The target is the translation elongation factor-like protein from Candidatus Heimdallarchaeota archaeon.

Target sequence: MLAEEKVGEVFKFFAEPSVAAINVSDEIKIGDEIQFLGATTCFKMKVKSMEIEGESVEKVTAGQKVGIKVPERVRPNDEVYRVTE

Starting antibody Fv, numbered sequentially along each chain: VH: EVQLQESGPSLVKPSQTLSLTCSVTGDAITSNIWSWIRKFPGNKLEYMGYIYDDGSTAYHPSLKSRISITRDTSKNQHYLQLSSVTTEDTATYYCANGPPEYWGEGTLVTVSA VL: DIVLTQSPATLSVTPGDSVSLSCRASQSVSAMLHWYQQKSHESPRLLIKYVSRRESGIPSRFSGSGSGTDFTLSINSVETEDFGMYFCQQAYLSDMTFGGGTKLEIK

A model of the two together, with the target as the first chain:
Amino acid sequence: MLAEEKVGEVFKFFAEPSVAAINVSDEIKIGDEIQFLGATTCFKMKVKSMEIEGESVEKVTAGQKVGIKVPERVRPNDEVYRVTE
Amino acid sequence: EVQLQESGPSLVKPSQTLSLTCSVTGDAITSNIWSWIRKFPGNKLEYMGYIYDDGSTAYHPSLKSRISITRDTSKNQHYLQLSSVTTEDTATYYCANGPPEYWGEGTLVTVSA
Amino acid sequence: DIVLTQSPATLSVTPGDSVSLSCRASQSVSAMLHWYQQKSHESPRLLIKYVSRRESGIPSRFSGSGSGTDFTLSINSVETEDFGMYFCQQAYLSDMTFGGGTKLEIK
């Protein structure tokens, strides 16, 4: 059973670079496995890089806005969860 | 928070077009996916279609020739039009935000001669 | 269309019983499976999203489980306020359908 902690919510998707812009609500670190869940969105990924305003970061915390490159389209209000096994 | 309210006629004659309005408060319709769902007598639910945040639509194949979902972003409203109705279109009609769906109050529409 | 088959069609129980409601999909719907409750004269209410995620404000006696094609809504110790209709919905790849529902009624 997946442990399910919401870590953020998508507010914008940049199609050309395939980047999700996320309002962070709990810590996300490089190496975390996260899951995007929305109306038409359902996928998991490992966080390999994150950017705040174009600068690479290793960790983000609640209240920050982060860009994460994603393998599939996401939409505003898609939820982001940390996956634990 | 986000509230959805259906409005429109409660009685429509066969062969006419059923037109309903969904009024949304508490969020902009351009930031969500909005759907129309109906419940027939006998508790059967049918997903009619939805409008994406970019204005594109998807419709249930059985309704595709008769259905239109549109929006007016300045009024924060979505609209359902279902043409050439019959008594089999009698149902409670819901607008919703989703999926997963957050439902409006619903409005009963009766199609009767 | 992806067909969702809910069983049983009607489930008659006494308050305090624990029950399980089944939803079976004709093909995999991944995690895109949601559960709703509809009481008489009310709109449907979201109970469980994405198979097992309880919606905020939903009592902990409700839980969801399953994967792929077989899904279960469980109600531990049914309360009188729980009687009504229960529907599953799949939203996989924008092909969205509802199950036929299970009526939970007092014995």

All structures here are computed, and the effects on binding are estimates that no experiment has tested.

What happens when heavy D53→N in CDR-H2 is paired with light R53→K in CDR-L2?

Prediction: The candidate ranks about level with the starting design, and neither substitution is kept. Light K53 lies against target L37 and Y81, as the arginine does. Neutral heavy N53 gives up the salt bridge to target R75, while heavy Y52 gains a hydrogen bond to that arginine and leaves target T40. Heavy S31 also loses its backbone hydrogen bond to target N77. The new bond may offset some of these losses.

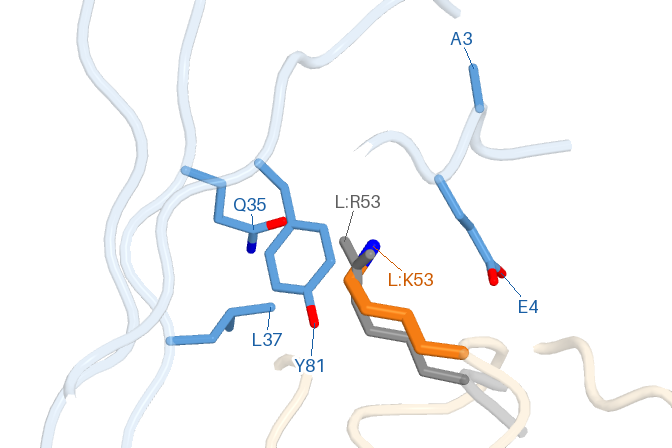
Light R53→K near target L37 and Y81, with the old side chain gray, the new one orange and target residues blue. In every panel, a dashed line is a polar contact in that particular model; the text goes by what most predictions agree on, which may be fewer bonds.

How does the design respond to light M32→V in CDR-L1 together with light R53→W?

Prediction: It scores far below the starting design. Originally, light M32 rests against target T40, T41 and C42, and light R53 against target L37 and Y81. The candidate cannot be placed reliably on the target, so its contacts are unknown. Short, branched valine may lack methionine's reach, or tryptophan may be too bulky.

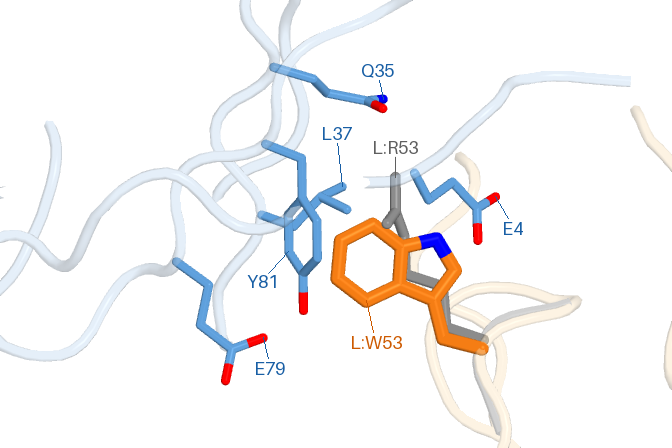
Light R53→W, overlaid on the earlier design's pose, near target L37, E79 and Y81.

What about light M32→D, combined with light S94→Q in CDR-L3?

Prediction: The predicted effect is strongly negative, and no dependable binding arrangement emerges. Light S94 has no steady target contact to lose, so suspicion falls on light position 32, although the pair does not isolate it. Aspartate there would put a short, charged group where a flexible, nonpolar chain covers target T40 through C42.

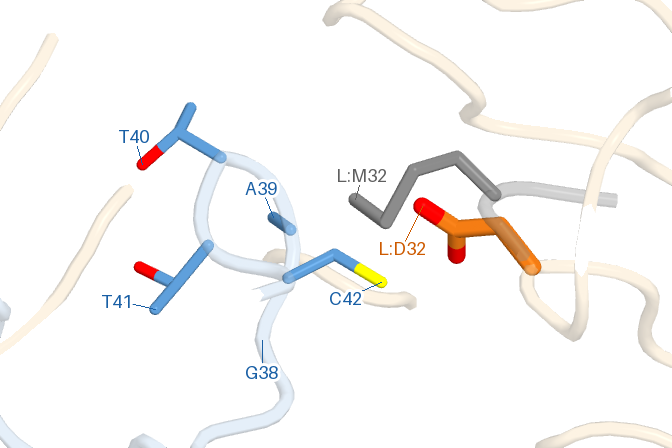
Light M32→D beside target T40, T41 and C42.

Where does a candidate with heavy D53→F and the framework substitution light K49→N rank?

Prediction: It ranks lower than the starting design. Both original residues form salt bridges, heavy D53 with target R75 and light K49 with target E79. The new geometry is uncertain, but neither replacement is charged, so poorer charge matching is a plausible cause.

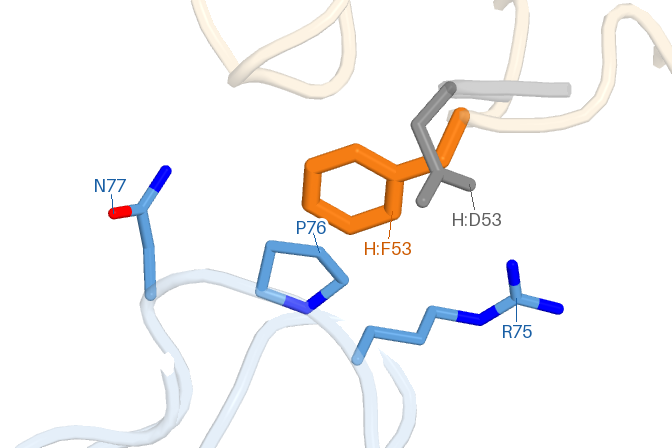
Heavy D53→F, overlaid on the earlier design's pose, near target R75, P76 and N77.

What comes of heavy D53→N when its partner is light A91→E in CDR-L3?

Prediction: This pair scores far below the starting design and yields no trustworthy model of the complex. Light A91 only grazes target A39, and a long, charged glutamate may find neither room nor a partner there. Because the first candidate tolerates heavy D53→N and its lost salt bridge, the glutamate is the likelier cause.

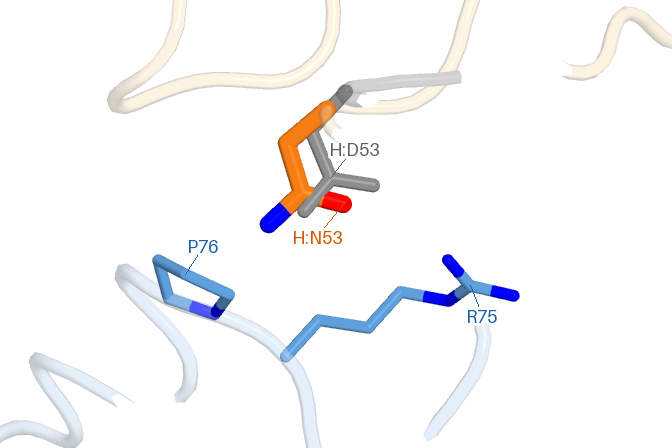
Heavy D53→N next to target R75 and P76.

How do heavy Y52→V in CDR-H2 and light A91→S fare together?

Prediction: Their predicted effect is negative, leaving the starting design as the best design so far. Heavy Y52 lies against target T40 and R75, but where valine would sit is unresolved. Its branching close to the backbone might disturb the loop, or serine's hydroxyl might be unwelcome beside the methyl group of target A39.

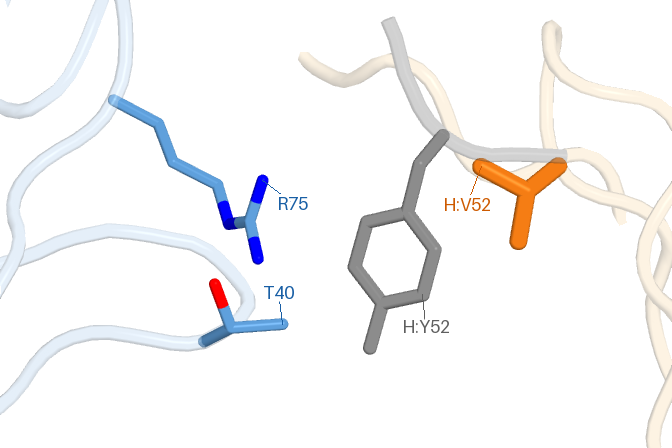
Heavy Y52→V with target T40 and R75.

What follows from heavy S56→D in CDR-H2 and light A31→L in CDR-L1?

Prediction: The candidate ranks higher and becomes the best design so far, carrying both substitutions forward. Whereas light A31 just brushes target C42, leucine reaches target L37, a nonpolar strand residue that light R53 now releases. Heavy position 56 has no steady contact before or after, although nearby heavy D54 gains a salt bridge to target R75. The leucine pairing, a more acidic loop facing arginine, or both could explain the gain.

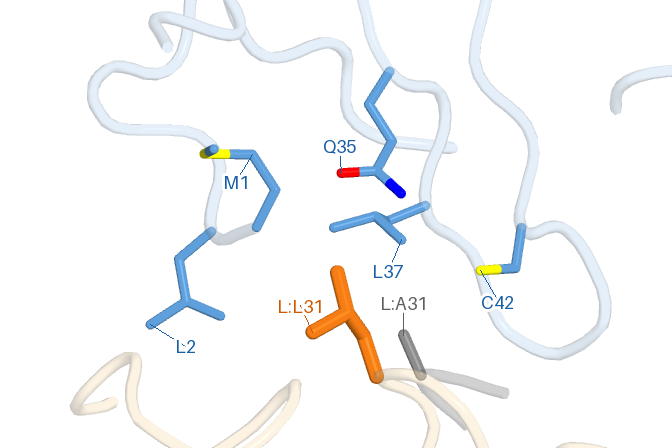
Light A31→L among target L2, Q35, L37 and C42.

On this new background, what is the effect of heavy D53→N with light Y50→F in CDR-L2?

Prediction: The pair scores below the best design so far. Light F50 still covers target L37 and G38, but without tyrosine's hydroxyl it cannot hydrogen bond to their backbone. Heavy N53 loses the salt bridge to target R75 and the contact with target P76. Nearby, heavy Y50 and Y52 leave target T40, and heavy D54 loses its salt bridge to target R73. Losses on either chain could be responsible.

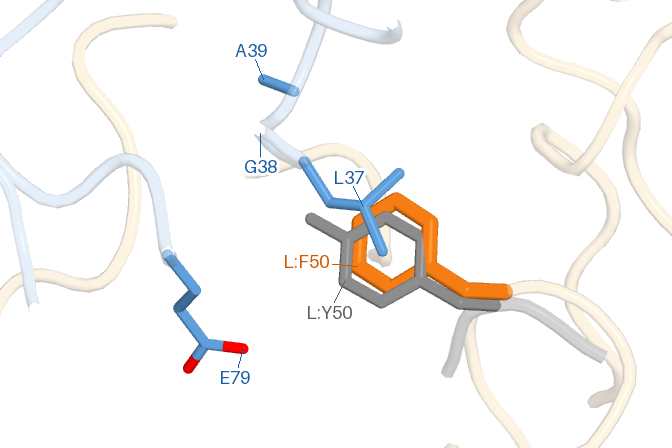
Light Y50→F alongside target L37 and G38.

How does heavy Y50→S in CDR-H2 combine with light M32→F?

Prediction: The candidate ranks much lower, and its position on the target is uncertain. In the best design so far, heavy Y50 and light M32 both meet target T40, with the methionine also touching target C42. Serine may leave a gap beside this target loop, while rigid phenylalanine may fail to follow a surface that methionine can bend around.

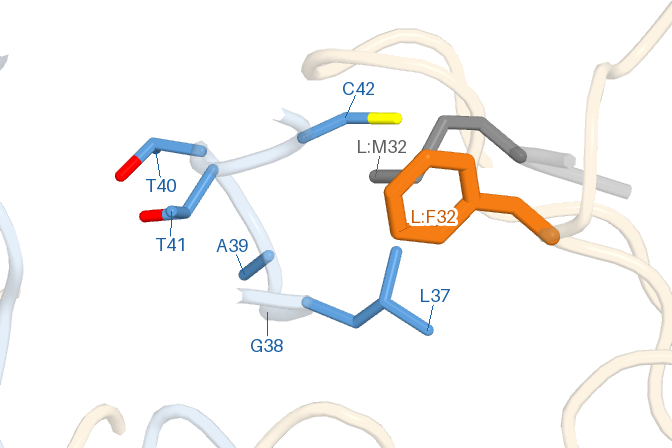
Light M32→F beside the target stretch from L37 to C42.

What if heavy I33→P in CDR-H1 accompanies heavy Y52→L?

Prediction: The predicted effect is negative. Heavy P33 retains isoleucine's contact with target A39, and heavy L52 keeps target R75 but lets go of T40. Farther away, heavy P99 loses target A39 and light L31 loses target L37, although light M32 picks up target T41. Such scattered changes suggest a shift in the overall fit, perhaps because proline constrains the backbone.

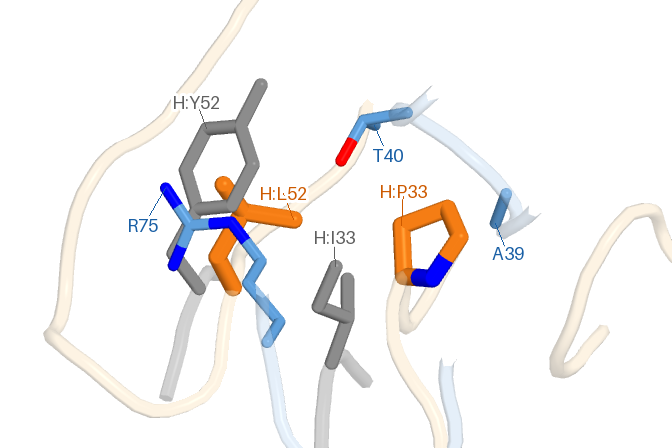
Heavy Y52→L and I33→P around target A39, T40 and R75.

Where do the neighboring CDR-H2 substitutions heavy D53→V and D54→G leave the design?

Prediction: It scores below the best design so far. Heavy D53 pairs with target R75 and touches P76, while heavy D54 pairs with target R73 and R75. Neither replacement holds a steady contact. With the other contacts unchanged, this is good evidence that the target's arginine-bearing loop favors acidic partners, though the share of each aspartate is unknown.

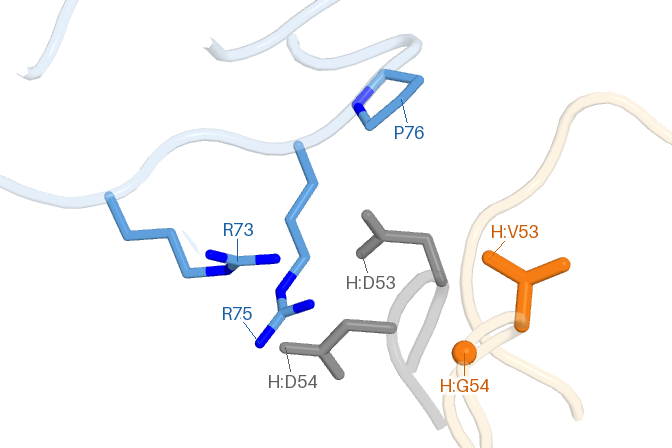
Heavy D53→V and D54→G facing target R73, R75 and P76.

What is the result of heavy D53→G together with light Y50→G?

Prediction: The candidate ranks far lower, with no reliable placement. Glycine removes both the carboxylate that meets target R75 and the tyrosine that covers target L37 and G38 and bonds to their backbone. It may also loosen both antibody loops.

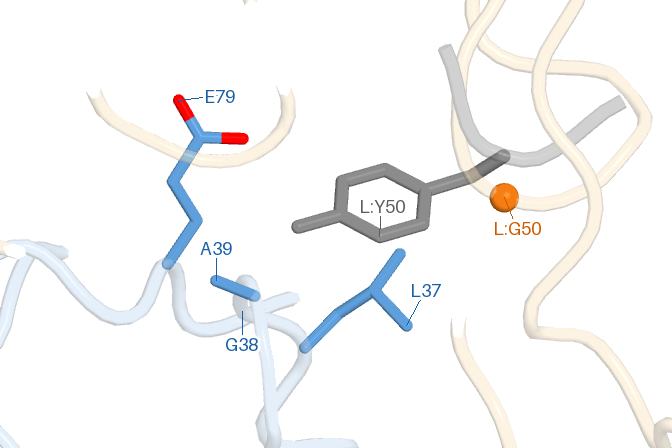
Light Y50→G near target L37, G38 and A39.

How does a candidate carrying light L31→W and light Y50→E compare?

Prediction: It scores far below the best design so far. Both original side chains lean on target L37, and the tyrosine also bonds to the target backbone. The new contacts cannot be read with confidence, but tryptophan could crowd this patch, and glutamate would offer charge where the leucine of the target meets an aromatic ring.

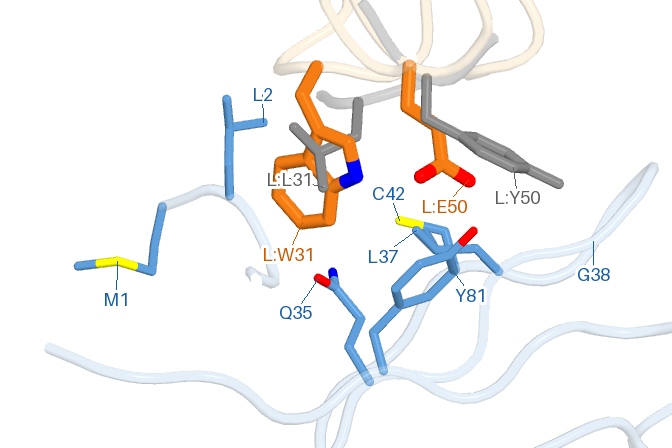
Light L31→W and Y50→E, overlaid on the earlier design's pose, near target Q35, L37 and G38.

What do light R53→I and, in CDR-L3, light M96→K bring?

Prediction: The predicted effect is positive, and both join the best design so far. Light I53 preserves the contact with target Y81 using a compact nonpolar side chain. Light M96 only skims target A39 and T40, whereas lysine donates a hydrogen bond to the backbone of A39. Heavy I33 also gains target T40, and light M32 gains target T41. A closer fit around this loop is a plausible explanation, though neither substitution is tested alone.

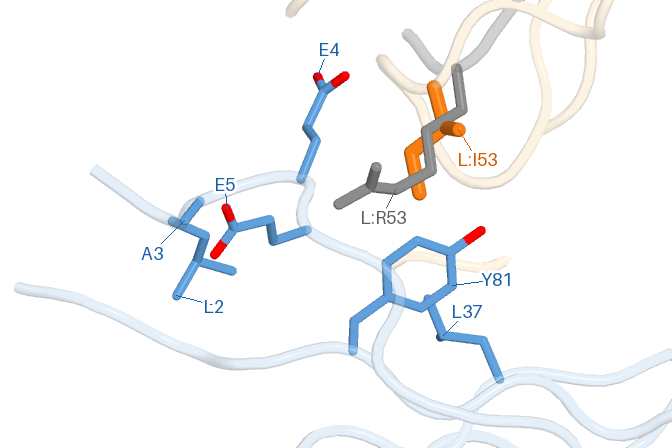
Light R53→I near target L37 and Y81.

What happens with heavy N32→H in CDR-H1 and heavy Y52→G?

Prediction: This candidate scores above the best design so far and replaces it. Heavy H32 keeps asparagine's contact with target N77 and adds a hydrogen bond. Heavy G52 gives up tyrosine's packing against target T40 and R75, scarcely reaching the arginine.

The surrounding charges rearrange: heavy D53 gains a salt bridge to target R73, and heavy D56 takes over from heavy D54 in pairing with target R75. The recently gained contacts of heavy I33 with target T40 and light M32 with target T41 disappear. Removing the ring may give the aspartates better access to the arginines, but the histidine could equally account for the gain.

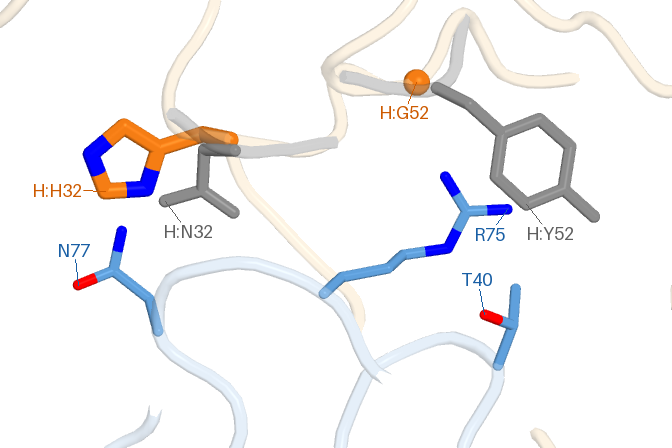
Heavy Y52→G and N32→H with target T40, R75 and N77.

How do heavy S31→D in CDR-H1 and heavy P99→E in CDR-H3 affect the ranking?

Prediction: The candidate ranks lower, and neither substitution is kept. Heavy D31 retains the backbone hydrogen bond to target N77. Heavy E99 loses proline's contact with target A39 and finds no steady replacement, although light Y50 gains contact with target G38. A compact nonpolar ring probably suits that alanine better than a flexible, charged side chain does.

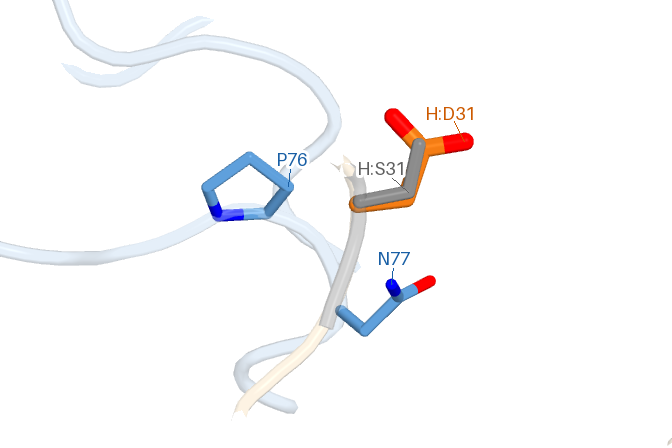
Heavy S31→D beside target P76 and N77.

The best design overall carries heavy N32→H, Y52→G and S56→D with light A31→L, R53→I and M96→K. It ranks far higher than the starting design, and its interface is predicted with confidence.

Final design: VH: EVQLQESGPSLVKPSQTLSLTCSVTGDAITSHIWSWIRKFPGNKLEYMGYIGDDGDTAYHPSLKSRISITRDTSKNQHYLQLSSVTTEDTATYYCANGPPEYWGEGTLVTVSA VL: DIVLTQSPATLSVTPGDSVSLSCRASQSVSLMLHWYQQKSHESPRLLIKYVSIRESGIPSRFSGSGSGTDFTLSINSVETEDFGMYFCQQAYLSDKTFGGGTKLEIK

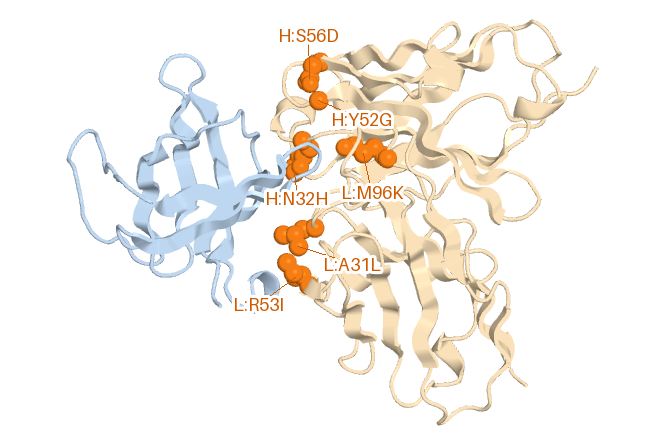
The whole final complex, with the target pale blue, the binder pale orange and side chains that differ from the start as orange spheres.

The predictions favor a binder that meets target R73 and R75 with acidic side chains, here heavy D53, D54 and D56, and answers target E79 with a positive charge at light K49. Beside the acidic cluster, heavy position 52 needs no aromatic ring: glycine serves, at least alongside heavy H32, which joins heavy S31 in hydrogen bonding to target N77.

Along the target's strands, the favored side chains are nonpolar and of moderate size: light L31 against target L2, Q35 and L37, light M32 against target C42, and light I53 against target Y81. Heavy I33, Y50 and P99 enclose the target loop at A39 and T40, while light Y50 and K96 supply hydrogen bonds to the target backbone at G38 and A39.

The predictions argue against stripping the acidic cluster, replacing light M32 or Y50, and placing glutamate near target A39 at light position 91 or heavy position 99. Because every candidate changes two residues, each of these preferences remains an inference from paired substitutions and modeled contacts.